The target is a dinitrogenase iron-molybdenum cofactor biosynthesis domain-containing protein from Arcobacteraceae: MRIVFPTVENLSYMSEVASSVKDANYFTVLNLSGQTISSVEMLENRNEDIVKLFKKNSFNALVTADTTGLPVEDLKKVGVSIFKEKNRKKVLALYSDFVQDKLTKI

The starting binder is a 118-residue nanobody: EVQLVESGGGLVQPGGSLTLSCAASGSTFIPFFMAWYRQAPGKKRELVAGIFLSGITGYADSVKGRFTISRDNAKNSVYLQMNSLRAEDTAVYYCAVAYLRGGFREHWGQGTLVTVSS

Modelled complex:
Amino acid sequence: MRIVFPTVENLSYMSEVASSVKDANYFTVLNLSGQTISSVEMLENRNEDIVKLFKKNSFNALVTADTTGLPVEDLKKVGVSIFKEKNRKKVLALYSDFVQDKLTKI
Amino acid sequence: EVQLVESGGGLVQPGGSLTLSCAASGSTFIPFFMAWYRQAPGKKRELVAGIFLSGITGYADSVKGRFTISRDNAKNSVYLQMNSLRAEDTAVYYCAVAYLRGGFREHWGQGTLVTVSS
């Protein structure tokens, strides 16, 4: 399972989630095996078509602070689960919330 | 309160080696994640290497093959073996730890200076 976090910094698990996908400098990607982290990756956010990007990379989930302007229905059609947490947290904190089912699914 | 004590920084010539050490004290929990970050003058802080409780590691591309991260859970310590040092490795190196049990908590060390210069 590949979970995507739009982040401000390239600090891996200690990166803070950006206020929106548009404002993110990076996508931090957690690869999970079950509930366990197996690896982490970073992509620069070049503001390309997010639906195309998620299809190309087989991303399964997005955790974001804000969904304004996102093509939510198009992302869902390609199998992406979208989670919202308006408080900007570190990636590792949001991973903890995710595995505990504490995130709001859209 | 968790305290982090870094050691092992110093001045070294290009091609040389250093070992950084960091010990975490003040918690009965084992850190879920331990890492080394660095910040060169005028640059943003960046991840150098990280290691999970599971033993999974990750490295910045610029240090792969030259640096090795390890941890000793009995000592709550993380180490960075730095080989084949280059001038661009000159930075302040920061130890970082994160705990998940009892809620997310992160702690950062004060930093240790590594200077690579002839």

Both chains are numbered sequentially, with no antibody numbering scheme. Every structure and every effect on binding here is computed by a predictive model, not measured.

The site has three parts. The target loop from Leu11 to Met14 lies against the nanobody's framework and Phe33 of CDR1. A target strand carrying Ile37 and Ser38 meets CDR2. Target Lys90 and the adjoining helix, with Leu92, Ala93, Tyr95 and Ser96, face CDR3 and Phe32 of CDR1. The starting nanobody is the first baseline, and any mutant that outranks the baseline replaces it.

Ile56Leu, in CDR2, is favored by the calculation and becomes the baseline. Isoleucine touches only target Ser38, whereas leucine also reaches Ile37. Moving the branch point outward probably suits this strand, although binder Phe32 loses its contact with target Tyr95.

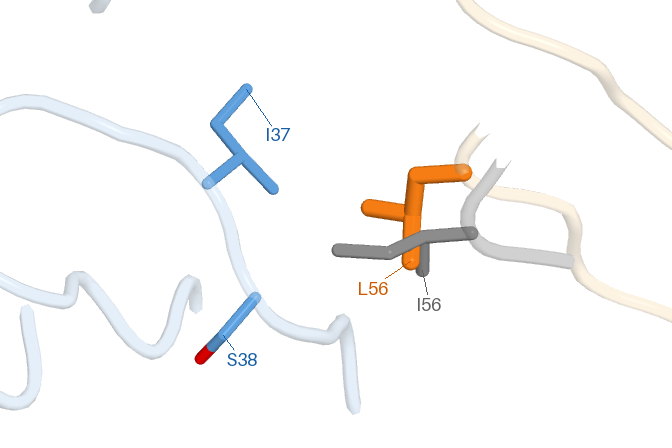
Ile56Leu, with the old side chain in gray, the new one in orange, and target Ile37 and Ser38 in blue. Dashes in these pictures mark polar contacts in a single prediction; some don't hold up in repeat predictions, and the text doesn't count them.

Leu100Asp, in CDR3, is predicted to be very harmful. Leucine rests against Ser96 of the target helix, and with aspartate the nanobody cannot be placed reliably. A likely cost is stripping water from a carboxylate beside a largely nonpolar surface.

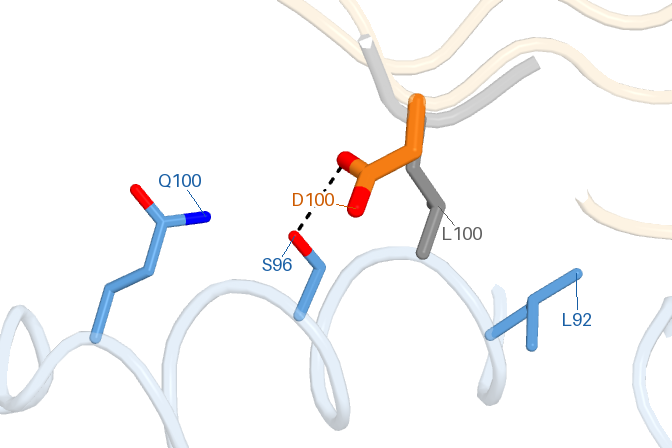
Leu100Asp near target Leu92, Ser96 and Gln100.

Phe32Asp + Leu56Asn + Ala98Tyr + Glu106Arg is a far poorer predicted binder. No dependable complex emerges, so only the old contacts offer clues. The swaps put polar groups where Phe32 meets target Leu92 and Leu56 meets the target strand, add bulk near target Met14, and reverse the charge that pairs with target Lys90. Any of these could contribute.

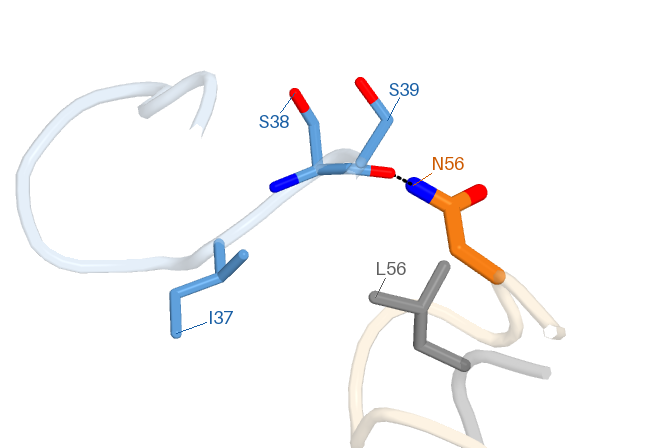
The Leu56Asn swap beside target Ile37, Ser38 and Ser39.

Phe104Tyr, in CDR3, is predicted to be harmless but no real help, so the baseline keeps phenylalanine. Both rings cover target Leu92 and Ala93. Tyrosine gives up contact with target Lys90, while binder Phe33 and Ala96 pick up target Met14. There appears to be room for the hydroxyl.

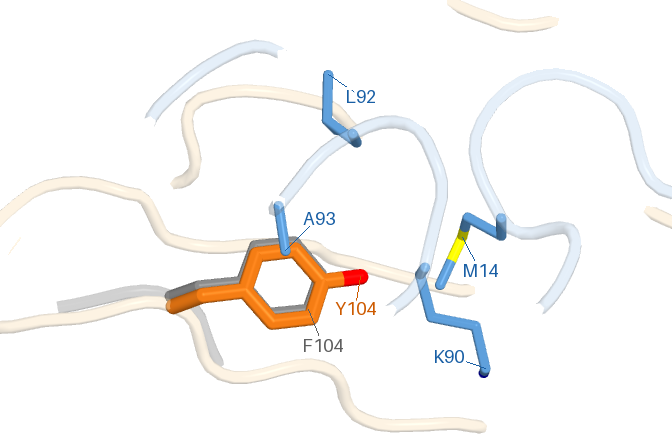
Phe104Tyr among target Met14, Lys90, Leu92 and Ala93.

The calculation strongly disfavors Phe33Val + Leu56Ile + Ala98Tyr + Leu100Phe. In the baseline, Phe33 touches target Tyr13 and Leu92, Leu56 lies on the strand, and Ala98 and Leu100 sit by the helix. The mutant shrinks the first, reverts the second and enlarges the other two. Its binding mode is uncertain, and no single swap can be blamed.

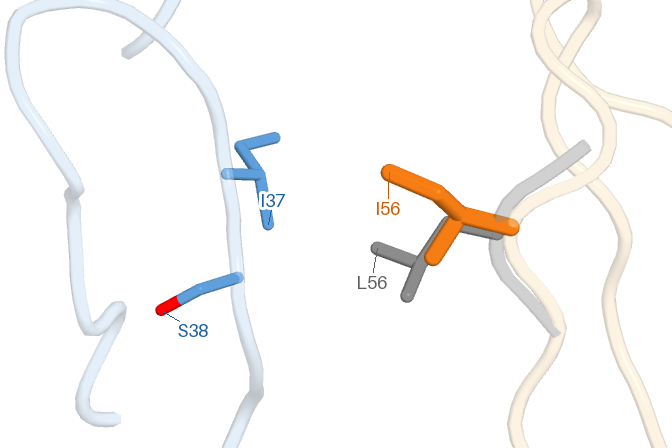
Leu56Ile, laid onto the baseline's pose, with target Ile37 and Ser38.

Phe33Val alone is predicted to stabilize the complex greatly and joins Leu56 in the baseline. Valine keeps the contact with target Tyr13 and lets go of Leu92. Meanwhile binder Phe32 regains target Tyr95, and framework Leu47 reaches target Tyr13. The smaller side chain may let its neighbors settle closer. This same swap is part of the previous mutant, which shows how a combination can hide a useful change.

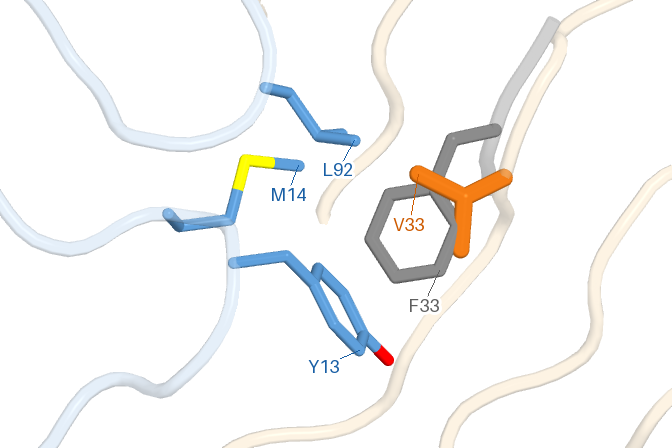
Phe33Val with target Tyr13, Met14 and Leu92.

Ala35Lys, in CDR1, gives a much poorer predicted binder. Alanine only grazes target Tyr13, and the lysine mutant finds no convincing position on the target. A long, charged chain probably lacks both space and water here.

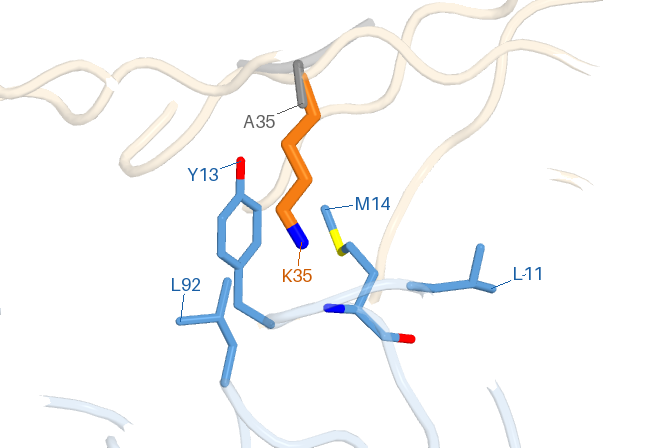
Ala35Lys, overlaid on the baseline's pose, with target Leu11, Tyr13, Met14 and Leu92.

Phe32Tyr + Gly50Leu + Leu56His + Phe104Tyr is predicted to be helpful, and all four swaps enter the baseline. Tyr32 leaves target Ile37 but stays on Leu92 and Tyr95, adding a hydrogen bond to the latter. Leu50 presses against target Tyr13, which glycine hardly reached. His56 retains only target Ser38, and Tyr104 holds target Leu92 and Ala93 without Lys90.

The surroundings rearrange too: target Tyr13 gains binder Ala35 as a partner and loses binder Leu47 and Phe52, while binder Leu100 reaches target Leu92. The new hydrogen bond and the filled space at position 50 are both plausible benefits, but neither is tested alone.

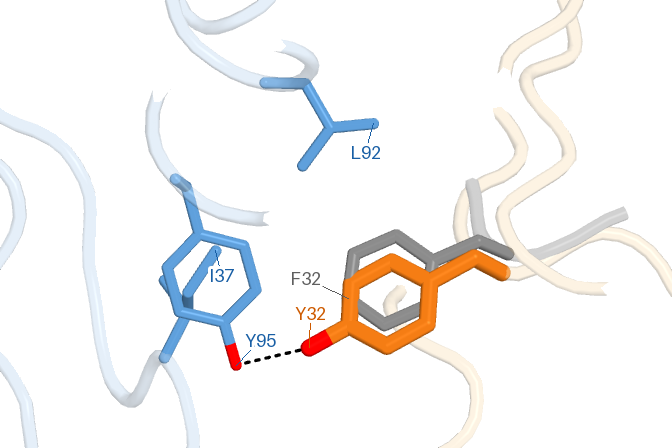
The Phe32Tyr swap with target Ile37, Leu92 and Tyr95.

Tyr104Trp is strongly disfavored by the calculation. Tryptophan keeps target Leu92 and Ala93 and even forms a hydrogen bond to Ser96, but binder Leu100 loses target Leu92 and Tyr95. The larger ring seems to gain its contact at a neighbor's expense.

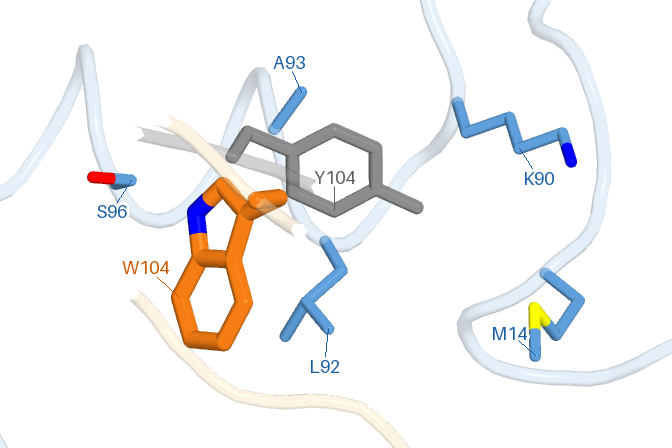
Tyr104Trp with target Lys90, Leu92, Ala93 and Ser96.

Ala98Gly, in CDR3, is predicted to destabilize the complex. Either residue only brushes target Tyr13 and Leu92, so the contacts do not explain the loss. Glycine's backbone freedom may make the loop harder to hold in shape.

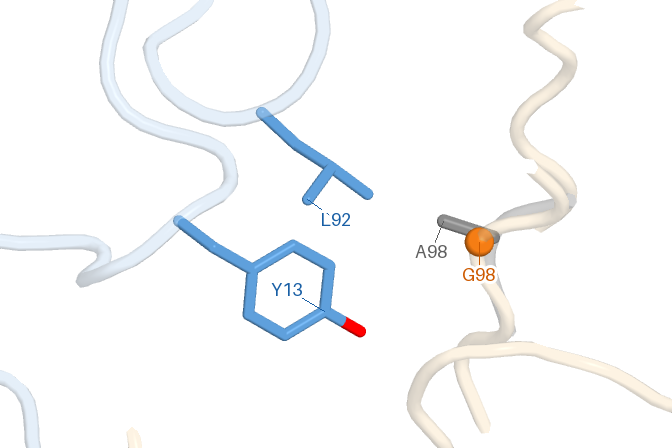
Ala98Gly near target Tyr13 and Leu92.

Leu50His + Phe52Met + Ala96Trp + Tyr104Ser is predicted to be severely harmful, and it yields no trustworthy pose. The baseline has Leu50 on target Tyr13, Phe52 on target Ile37 and Val40, and Tyr104 on the target helix. The mutant alters all three and adds a large ring near target Tyr13, so the causes cannot be separated.

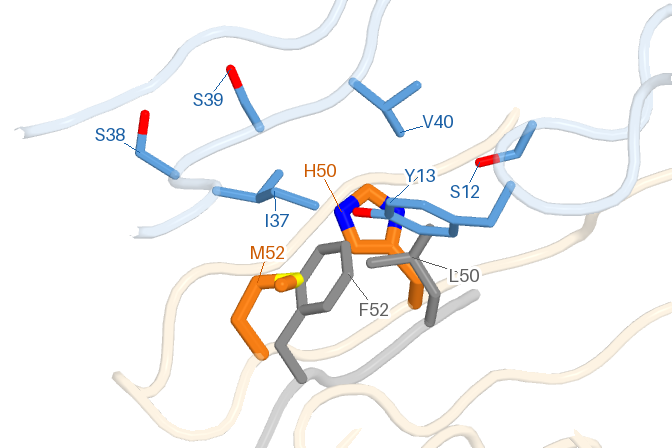
Leu50His and Phe52Met with target Ser12, Tyr13 and Ile37 through Val40.

With Tyr32Ile, the nanobody is a poorer predicted binder. Isoleucine only skims target Ile37 and Leu92, giving up both the packing and the hydrogen bond with Tyr95. CDR2 gains contacts along the strand, including a hydrogen bond from Ser54 to the backbone of target Ile37, while binder Leu47 loses target Ser12. The strand contacts apparently cannot replace an aromatic ring on the helix.

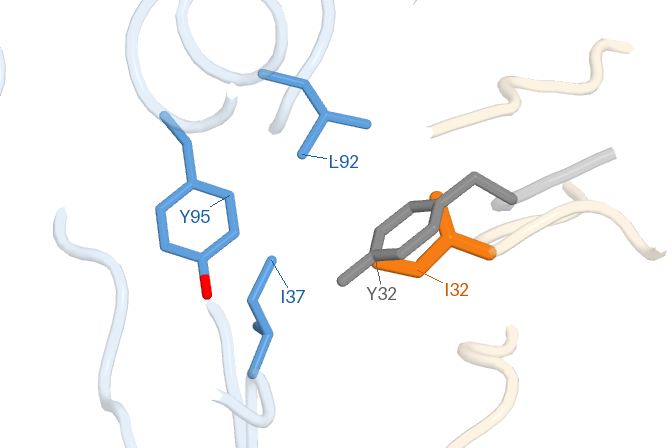
Tyr32Ile beside target Ile37, Leu92 and Tyr95.

Leu100Phe is predicted to destabilize the complex substantially. Leucine touches target Leu92, Tyr95 and Ser96, whereas phenylalanine misses Tyr95. Both are hydrophobic, which suggests that shape matters here: a flat, rigid ring may follow the helix surface less well than a branched chain.

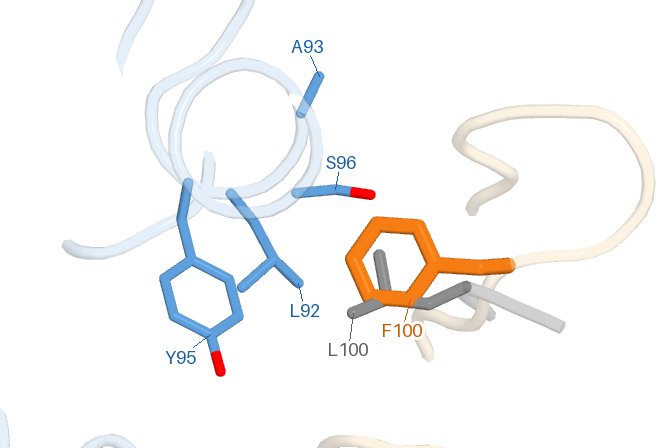
Leu100Phe with target Leu92, Ala93, Tyr95 and Ser96.

Leu53Arg + His56Phe + Arg101Ser + Tyr104Phe is heavily disfavored by the calculation. Positions 53 and 101 have no persistent target contact before or after, and Phe104 keeps tyrosine's partners. Phe56 spreads from target Ser38 to Ser39 and Val40, and binder Tyr32 and Leu50 also gain strand contacts, while Leu47 leaves target Ser12. These changes do not readily explain so large a drop, and they caution against judging a mutant by added contacts.

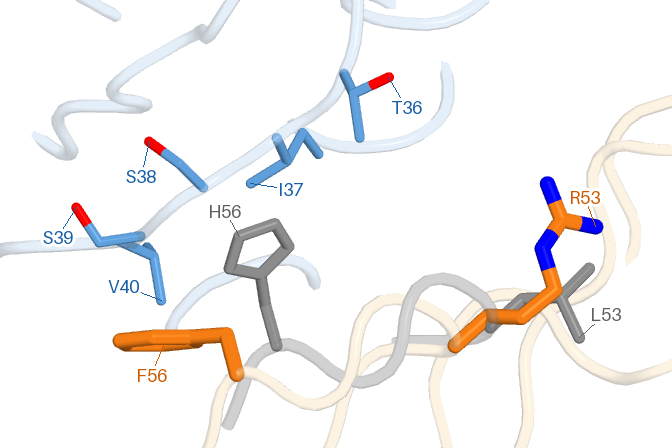
His56Phe and Leu53Arg with target Thr36 through Val40.

Tyr104Asp makes a far poorer predicted binder. Aspartate touches target Lys90 and Ala93 and accepts a hydrogen bond from the Lys90 backbone, but no longer covers Leu92. A polar link is probably a poor trade for a ring over that nonpolar side chain.

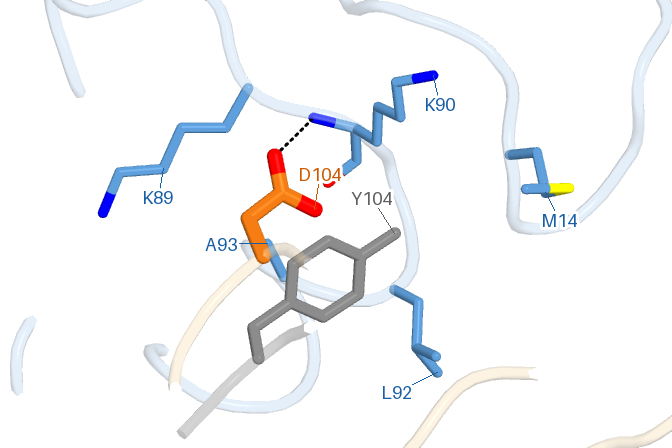
Tyr104Asp among target Met14, Lys89, Lys90, Leu92 and Ala93.

Phe52Glu, in CDR2, is predicted to do great harm. Glutamate abandons target Ile37 and Val40 to form a hydrogen bond with Tyr13. Binder Tyr32 also loses its hold on target Tyr95, and binder Ala35 parts from target Tyr13. The phenyl ring may be a hydrophobic anchor that helps position CDR1 as well.

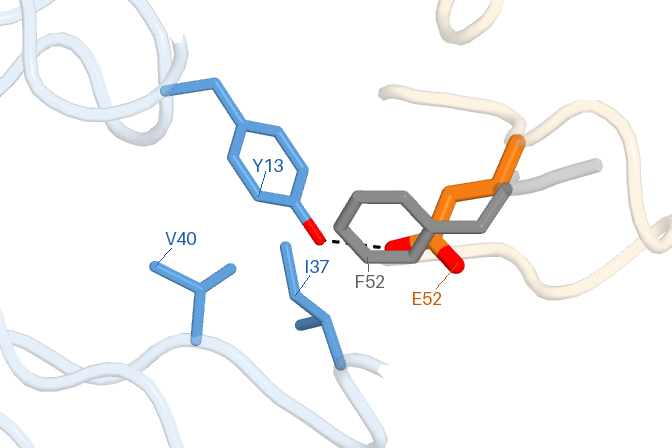
Phe52Glu with target Tyr13, Ile37 and Val40.

The calculation disfavors Leu100Val. The shorter chain keeps target Leu92 and Ser96 but misses Tyr95, as phenylalanine does. Binder Tyr32 and His56 gain hydrogen bonds to the target strand's backbone, and Leu47 loses target Ser12. Leucine's reach across the helix appears to be worth more than those bonds.

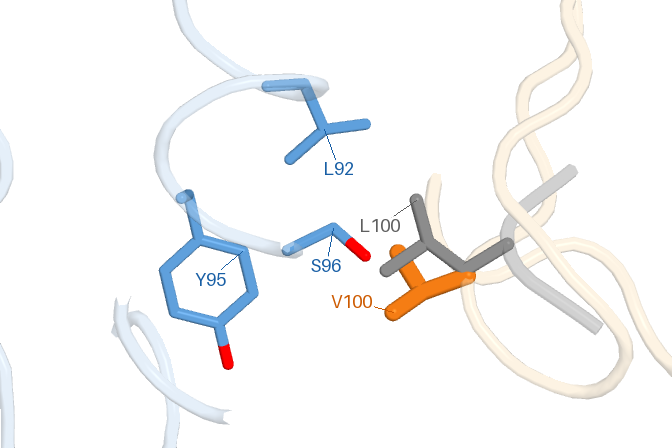
Leu100Val beside target Leu92, Tyr95 and Ser96.

Ala35Phe is predicted to destabilize the complex sharply. The ring keeps alanine's contact with target Tyr13 and adds Met14, but binder Tyr32 loses target Leu92 and Tyr95, hydrogen bond included. Bulk at position 35 may wedge the surfaces apart, which would also fit the lysine result.

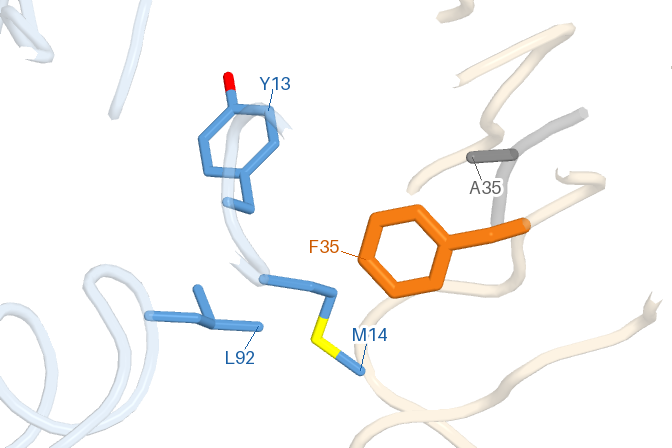
Ala35Phe with target Tyr13, Met14 and Leu92.

Phe52Tyr is a much poorer predicted binder. It adds only a hydroxyl to the ring that lies on target Ile37 and Val40, yet the model no longer settles on a credible complex. Together with the glutamate result, this suggests that the position tolerates polar groups badly.

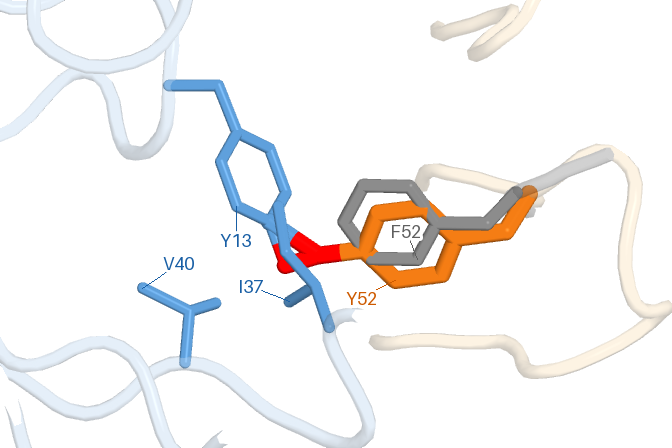
Phe52Tyr near target Tyr13, Ile37 and Val40.

The best design overall is the standing baseline, Phe32Tyr + Phe33Val + Gly50Leu + Ile56His + Phe104Tyr relative to the start. It is a far better predicted binder than the starting nanobody, and its interface is modelled with confidence.

Its sequence is: EVQLVESGGGLVQPGGSLTLSCAASGSTFIPYVMAWYRQAPGKKRELVALIFLSGHTGYADSVKGRFTISRDNAKNSVYLQMNSLRAEDTAVYYCAVAYLRGGYREHWGQGTLVTVSS

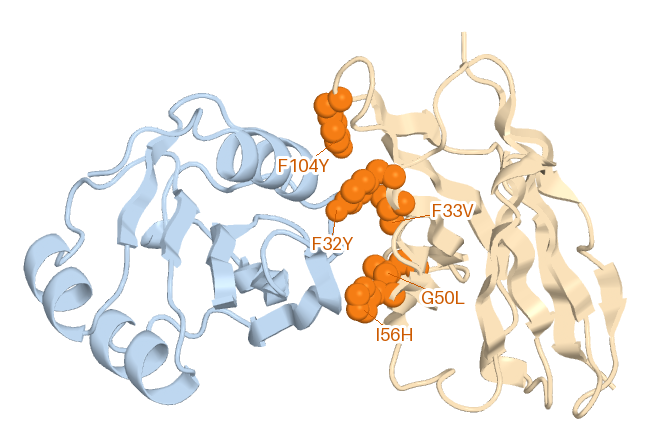
The whole final complex, with the target in pale blue, the binder in pale orange, and side chains that differ from the start as orange spheres.

Against the target helix, the predictions favor closely fitted aromatic and aliphatic side chains. That means a ring at binder position 32, where tyrosine can hydrogen bond to target Tyr95, leucine at 100, and tyrosine or phenylalanine at 104. Against the target strand they favor phenylalanine at 52, covering Ile37 and Val40. Leucine outranks isoleucine at binder position 56, while histidine there is supported only as part of a combination.

Around target Tyr13, the predictions favor modest nonpolar residues: valine at binder position 33 and alanine at 35 and 98, accompanied in the best design by leucine at 50. Framework Tyr37, Leu47 and Trp108 hold the rest of that target loop, and binder Glu106 forms a salt bridge with target Lys90, though none of these is tested alone. The swaps to avoid are bulk at 35, polar groups at 52, glycine at 98, a shorter, aromatic or acidic residue at 100, and tryptophan or aspartate at 104. In these models, a new hydrogen bond does not make up for lost packing on target Leu92 or Tyr95.